A tryptophan on a helix marks the binding site of the target, a TNase-like domain-containing protein from Nocardioides sp. Root190. Around it lie other helical side chains, strands bearing arginines, and loops that include the acidic C-terminal tail.

Target sequence: MWRLQSRDGQLIAQLIVRSVGMPWIEANVVAGPVWDEHADLLISEFEANERAIETDDWNEADRLYGKVRSVTVLLNPDGIVVPEYLLHTDGTTARWRWHDEPFD

The binder is a nanobody that begins as: EVQLVESGGGLVQAGGSLRLFCAASGFTISGAEMAWLRQAPGKRREWVALISSSGSARYADSVKDRFTISRDNAKNTVSLQMNSLKPEDTAIYFCARPLKQDRILWGQGTQVTVSS

Predicted structure:
Amino acid sequence: MWRLQSRDGQLIAQLIVRSVGMPWIEANVVAGPVWDEHADLLISEFEANERAIETDDWNEADRLYGKVRSVTVLLNPDGIVVPEYLLHTDGTTARWRWHDEPFD
Amino acid sequence: EVQLVESGGGLVQAGGSLRLFCAASGFTISGAEMAWLRQAPGKRREWVALISSSGSARYADSVKDRFTISRDNAKNTVSLQMNSLKPEDTAIYFCARPLKQDRILWGQGTQVTVSS
Repeated sequence: MWRLQSRDGQLIAQLIVRSVGMPWIEANVVAGPVWDEHADLLISEFEANERAIETDDWNEADRLYGKVRSVTVLLNPDGIVVPEYLLHTDGTTARWRWHDEPFD
Repeated sequence: EVQLVESGGGLVQAGGSLRLFCAASGFTISGAEMAWLRQAPGKRREWVALISSSGSARYADSVKDRFTISRDNAKNTVSLQMNSLKPEDTAIYFCARPLKQDRILWGQGTQVTVSS
């Protein structure tokens, strides 16, 4: 089971995989104990990404992604920290892709 | 100007092989994830293969064990070796660079036609 955690190790969300595509993994979100503390940021990033797709202006999406990465950690099913990921969630579902190394 | 230019497409009989090439200009691929996608007539564009900057490759189930993605950082190129081609592989093949977020840089595409 994939997990999104705060940087101090608290559970933000469990990610229950419903499909594994390429490159995106998709999951249902099960809110963890500190979900409410992080929900506004995560949903704001999702909304900024949706706007950027329409407008081709990626500045706000990039800024919010940087914030998400600064306060979150993604763990794979083996409990190993993922070095690089791009995750979007509307609070009910999530999708992400990941790398062994930084994207850029 | 950043560009991706595909080449190597053509007509091939089922069971045959073809190698696609992608030349990148305006950026260096050595730090970038690179990909091949394809679009068959009347279908949605689908991911075919992905290669990380370190050379780790992933494939769609429909092409696994038949296609091989490779990168040549010194030549700034990506290639796709396609073996055991099927009529279902007929499509326009696009070289792509996935960026941060959902942004993707695309090439113009090269047509592959597999006749039965």

Residues are numbered sequentially along each chain, without an antibody scheme. All structures and binding effects are computed, and none has been tested experimentally.

In the starting model, CDR3 lies against target Trp58 and its neighbours, CDR2 spans target Met22 and the tail, and binder Glu33 in CDR1 pairs with target Arg97. Each variant is compared with the best design so far, and only mutations predicted to improve on it are carried forward.

## Arginine 58 to histidine

Mutating binder arginine 58 to histidine leaves predicted affinity about the same. The CDR2 arginine rests against target Met22, whereas histidine only grazes it, suggesting that this contact contributes little.

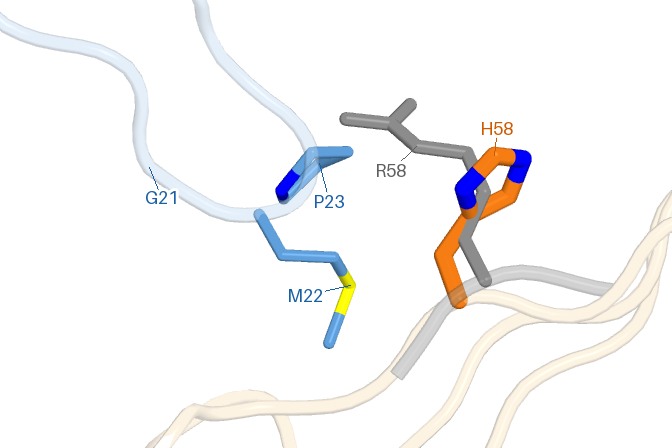
Arginine 58 to histidine near target Gly21, Met22 and Pro23, with the old side chain gray, the new one orange and target residues blue. Only one of the repeated predictions is pictured each time, with dashes for its possible hydrogen bonds; the discussion ignores those that don't recur across predictions.

## Serine 52 to threonine

In silico, changing binder serine 52 to threonine should not appreciably alter affinity. The CDR2 serine scarcely reaches target His99 and Glu101, while threonine, with its extra methyl group, settles against His99. Losses elsewhere, including the salt bridge from binder Arg97 to target Asp104, may offset this gain.

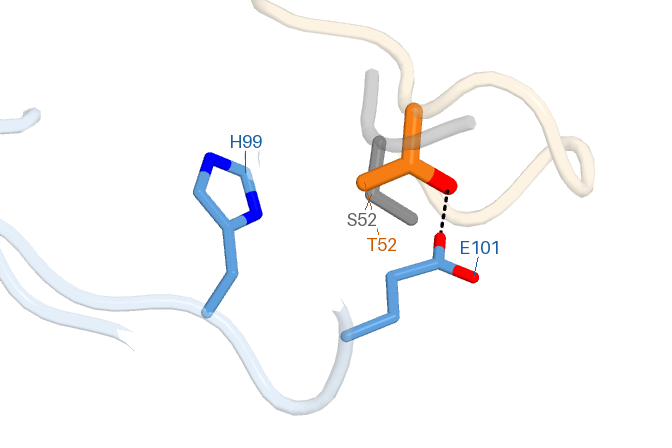
Serine 52 to threonine, with target His99 and Glu101.

## Tyrosine 59 to leucine

The change from binder tyrosine 59 to leucine is predicted to be neutral for binding. Both side chains merely brush target Met22, so this CDR2 position appears peripheral.

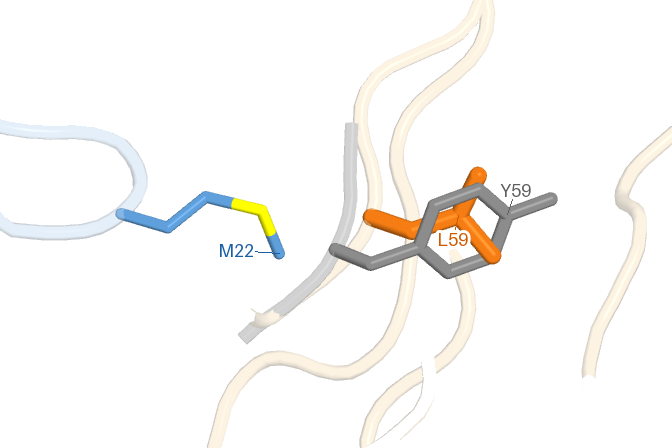
Tyrosine 59 to leucine, with target Met22.

## Leucine 99 to aspartate

Mutating leucine 99 to aspartate in the binder is expected to leave affinity intact. This CDR3 residue hydrogen-bonds to target Arg97 through its backbone, which either side chain allows. Elsewhere, binder Arg103 gains a salt bridge to target Asp62 while binder Arg97 loses its bridge to target Asp104.

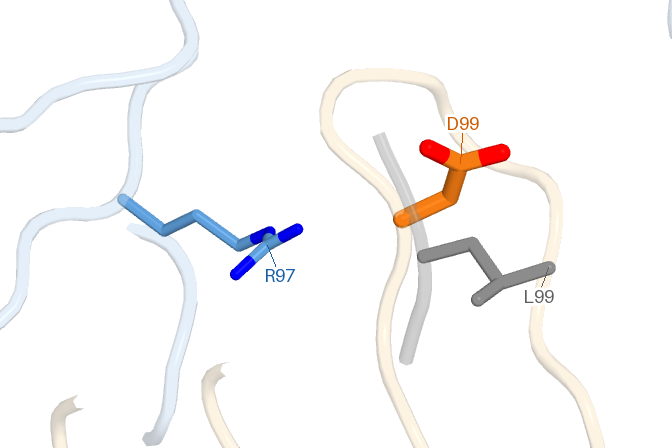
Leucine 99 to aspartate, with target Arg97.

## Aspartate 102 to asparagine

With binder aspartate 102 changed to asparagine, the modelled complex is about as stable as before. The CDR3 aspartate contacts target Trp24 and Ile53, hydrogen-bonds to His88 and forms a salt bridge with Arg95. The neutral amide gives up both polar links and lies against target Ile53 and Trp58. A negative charge therefore seems dispensable, although shifted CDR2 contacts may compensate.

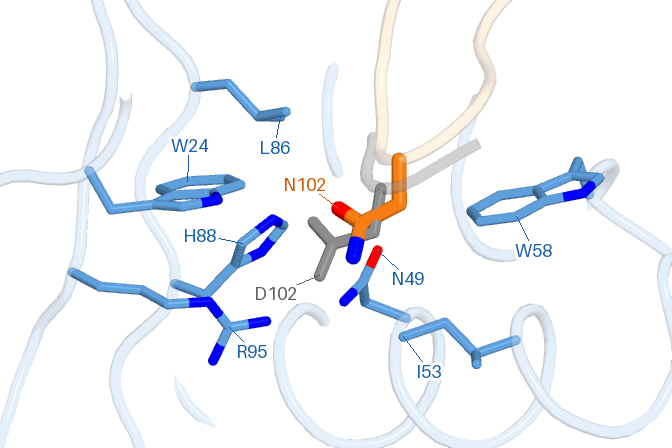
Aspartate 102 to asparagine among target Trp24, Ile53, Trp58, His88 and Arg95.

## Glutamine 101 to phenylalanine

Predicted affinity is essentially unchanged after mutating binder glutamine 101 to phenylalanine. The CDR3 glutamine lies against target Trp58, Ala61 and Tyr65 and hydrogen-bonds to the Ala61 backbone. The ring loses that bond but extends the packing to target Asp62 and Leu86. Its bulk may carry a cost, since neighbouring binder Asp102 loses its hold on target Trp24 and His88.

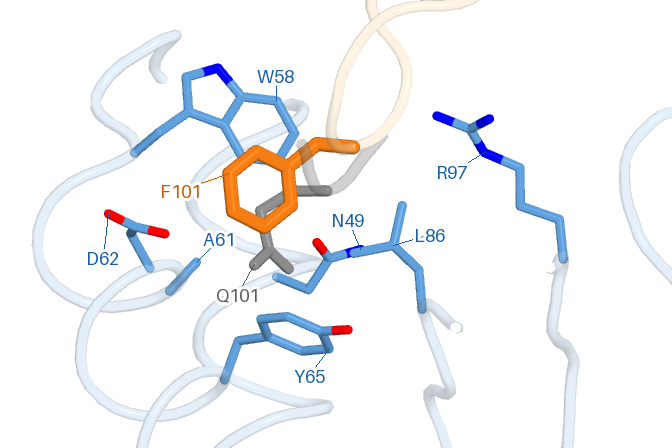
Glutamine 101 to phenylalanine among target Trp58, Ala61, Asp62, Tyr65 and Leu86.

## Aspartate 102 to glutamate

By computation, changing binder aspartate 102 to glutamate should make little difference to affinity. The longer acid keeps the salt bridge with target Arg95, reaches Trp58 and hydrogen-bonds to Asn49 instead of His88. This pocket apparently accepts either length.

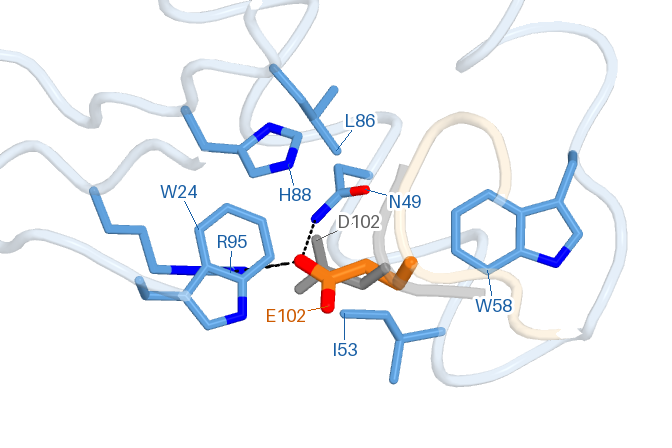
Aspartate 102 to glutamate among target Asn49, Trp58, His88 and Arg95.

## Glutamine 101 to leucine

The change from binder glutamine 101 to leucine is predicted to help binding and is carried forward. Leucine cannot make the amide's hydrogen bond, but it retains target Trp58, Ala61 and Tyr65 and adds Asp62. Beside it, binder Lys100 gains a salt bridge to target Asp62 and binder Asp102 meets target Trp58, though binder Leu99 loses its backbone bond. A compact hydrocarbon plausibly fits this largely nonpolar patch better than an amide or a large ring.

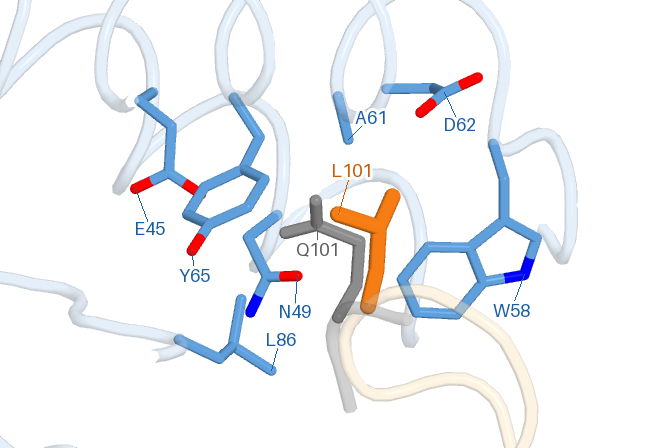
Glutamine 101 to leucine among target Trp58, Ala61, Asp62 and Tyr65.

## Leucine 101 to histidine

Mutating leucine 101 to histidine in the binder is expected to lower affinity, so leucine stays. Histidine touches the same helical residues and adds hydrogen bonds to target Asp62 and, through its backbone, Arg97. However, binder Lys100 loses its salt bridge and binder Asp102 its contact with target Trp58. The new bonds seemingly do not repay these losses and the cost of placing a polar ring here.

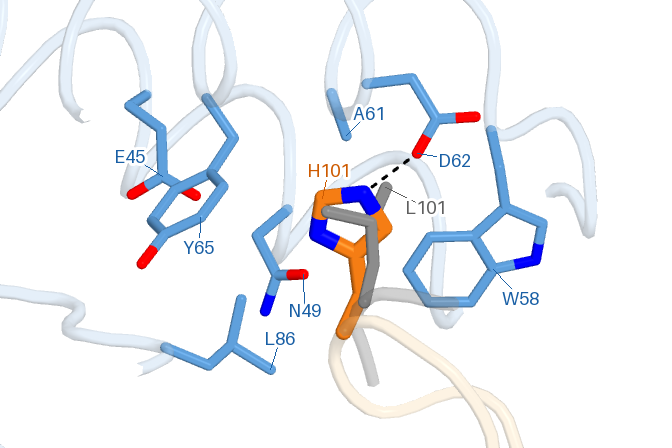
Leucine 101 to histidine among target Trp58, Ala61, Asp62 and Tyr65.

## Aspartate 102 to arginine

If binder aspartate 102 is changed to arginine, the complex is predicted to be far less stable. In the best design so far, aspartate nestles against target Trp24 and Trp58, hydrogen-bonds to Asn49 and His88 and pairs with Arg95. The variant cannot be placed reliably on the target, so its contacts are unknown. Because asparagine and glutamate are tolerated in the starting design, crowding or repulsion by target Arg95 is a likelier cause than loss of the acid alone.

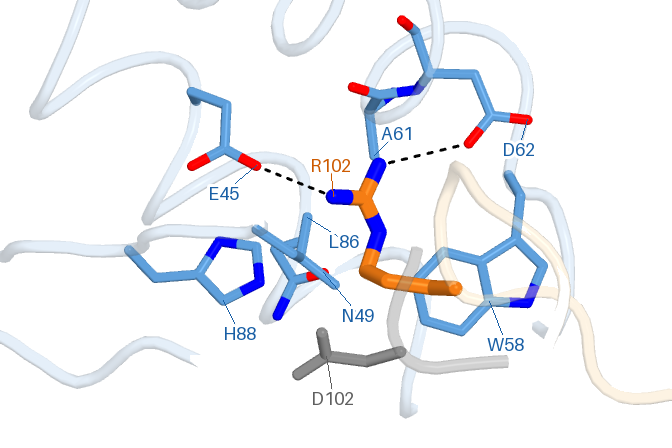
Aspartate 102 to arginine, with target Glu45, Asn49, Trp58 and His88.

## Serine 53 to glycine

Predicted affinity improves after mutating binder serine 53 to glycine, and the mutation is kept. At this stage the CDR2 serine has no consistent target partner, and glycine only skims target Glu101. The contacts do not explain the gain, though glycine may let the loop turn more easily.

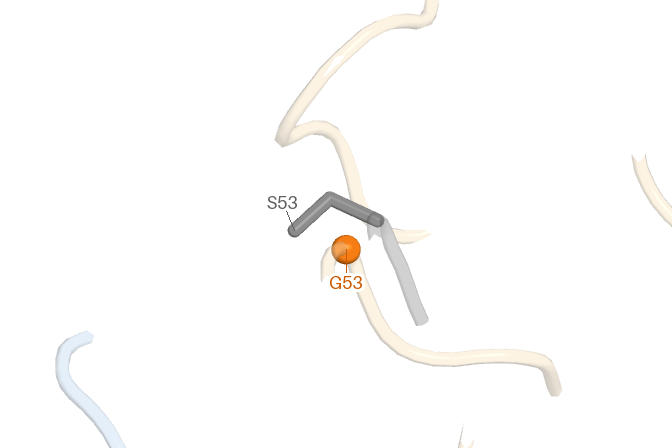
Serine 53 to glycine, with no target residue near enough to be drawn.

## Leucine 101 to methionine

In silico, changing binder leucine 101 to methionine should lower affinity. Methionine still meets target Trp58, Ala61 and Asp62 but loses Tyr65, and binder Arg103 loses a salt bridge to target Asp56. Hydrophobicity alone thus seems insufficient, and leucine's branched shape may fill the patch better than a flexible straight chain.

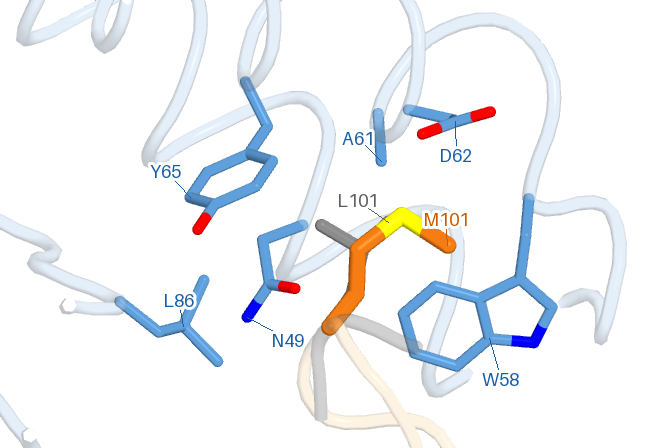
Leucine 101 to methionine among target Trp58, Ala61, Asp62 and Tyr65.

## Serine 52 to valine

The change from binder serine 52 to valine helps predicted binding and is carried forward. Serine now hydrogen-bonds to target Glu101, and valine replaces that bond with packing against the same residue. The neutral result for similarly shaped threonine suggests that a fully nonpolar side chain suits this position, but that variant lacks binder Gly53 and Leu101, so the comparison is imperfect.

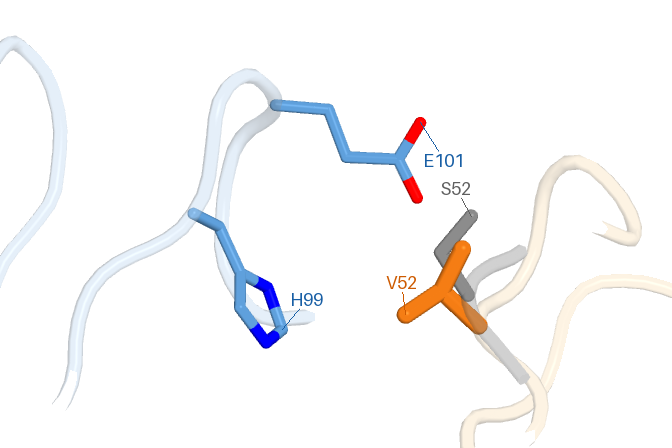
Serine 52 to valine, with target His99 and Glu101.

## Glycine 31 to asparagine

Mutating glycine 31 to asparagine in the binder is expected to leave affinity much as it is. Either residue at this CDR1 position makes only glancing contact with target Asp104, and the added amide finds no firm partner.

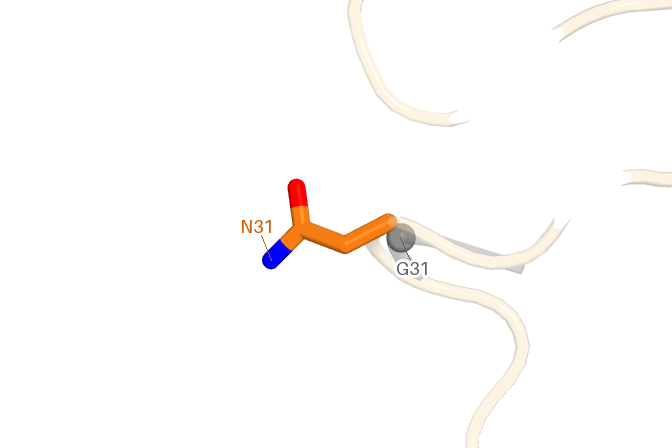
Glycine 31 to asparagine, with no target residue within drawing distance.

## Serine 54 to alanine

With binder serine 54 changed to alanine, the modelled complex is more stable, and the mutation is retained. Removing the hydroxyl breaks a hydrogen bond to target Glu101, which alanine hardly reaches. Binder Val52 shifts from target Glu101 to Phe103, binder Glu33 also meets that phenylalanine, and binder Gly53 bonds to it backbone to backbone. Releasing one polar contact may allow CDR2 and the tail to settle into a better arrangement.

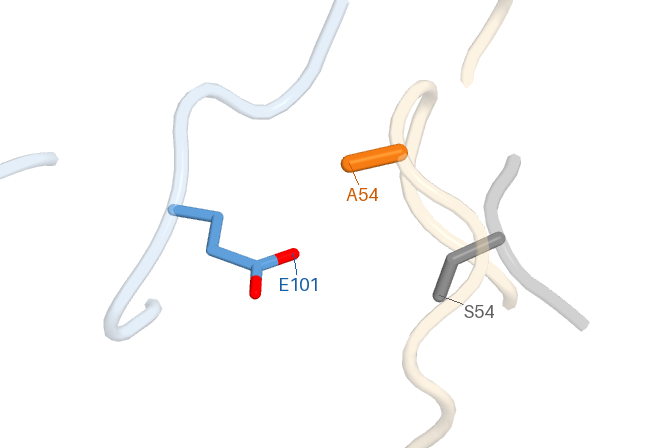
Serine 54 to alanine, with target Glu101.

## Arginine 103 to glutamine

Computed affinity is about the same after mutating binder arginine 103 to glutamine, so arginine stays. Glutamine preserves this CDR3 position's contact with target Trp58 but loses the salt bridge to Asp56, which therefore appears to add little.

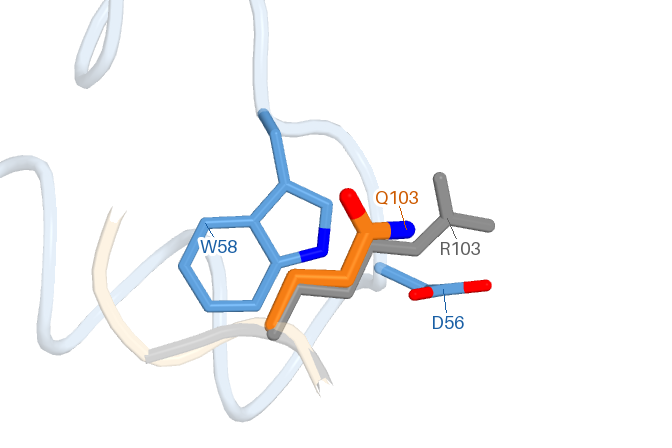
Arginine 103 to glutamine, with target Asp56 and Trp58.

## The resulting interface

The best design overall combines glutamine 101 to leucine, serine 53 to glycine, serine 52 to valine and serine 54 to alanine. It is predicted to bind far better than the starting nanobody, and its interface is modelled with confidence.

Final sequence: EVQLVESGGGLVQAGGSLRLFCAASGFTISGAEMAWLRQAPGKRREWVALIVGAGSARYADSVKDRFTISRDNAKNTVSLQMNSLKPEDTAIYFCARPLKLDRILWGQGTQVTVSS

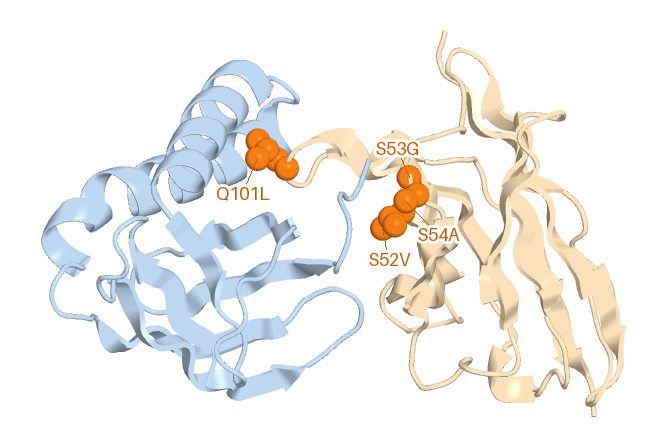
The final complex, with the target pale blue, the binder pale orange and side chains that differ from the start as orange spheres.

The predictions favor a CDR3 gathered around target Trp58. Binder position 101 does best with leucine against target Trp58, Ala61, Asp62 and Tyr65. Position 102 accepts an acid or a small amide in the pocket by target His88 and Arg95. Binder Lys100 and Arg103 flank them, pairing with target Asp62 and Asp56 respectively, although the latter charge seems optional.

Along the target's tail, the models favor a compact CDR2 without hydroxyls at positions 52 to 54: valine against target His99 and Phe103, glycine bonded to the Phe103 backbone, then alanine. Further support comes from binder Trp47 and Leu50 on target Met22, and from salt bridges joining binder Glu33 to target Arg97 and binder Arg97 to target Asp104, though these binder positions are never varied. The mutations tried at binder positions 31, 58, 59 and 99 make little predicted difference. The choices the predictions disfavor are histidine or methionine in place of binder Leu101 and, above all, arginine at position 102.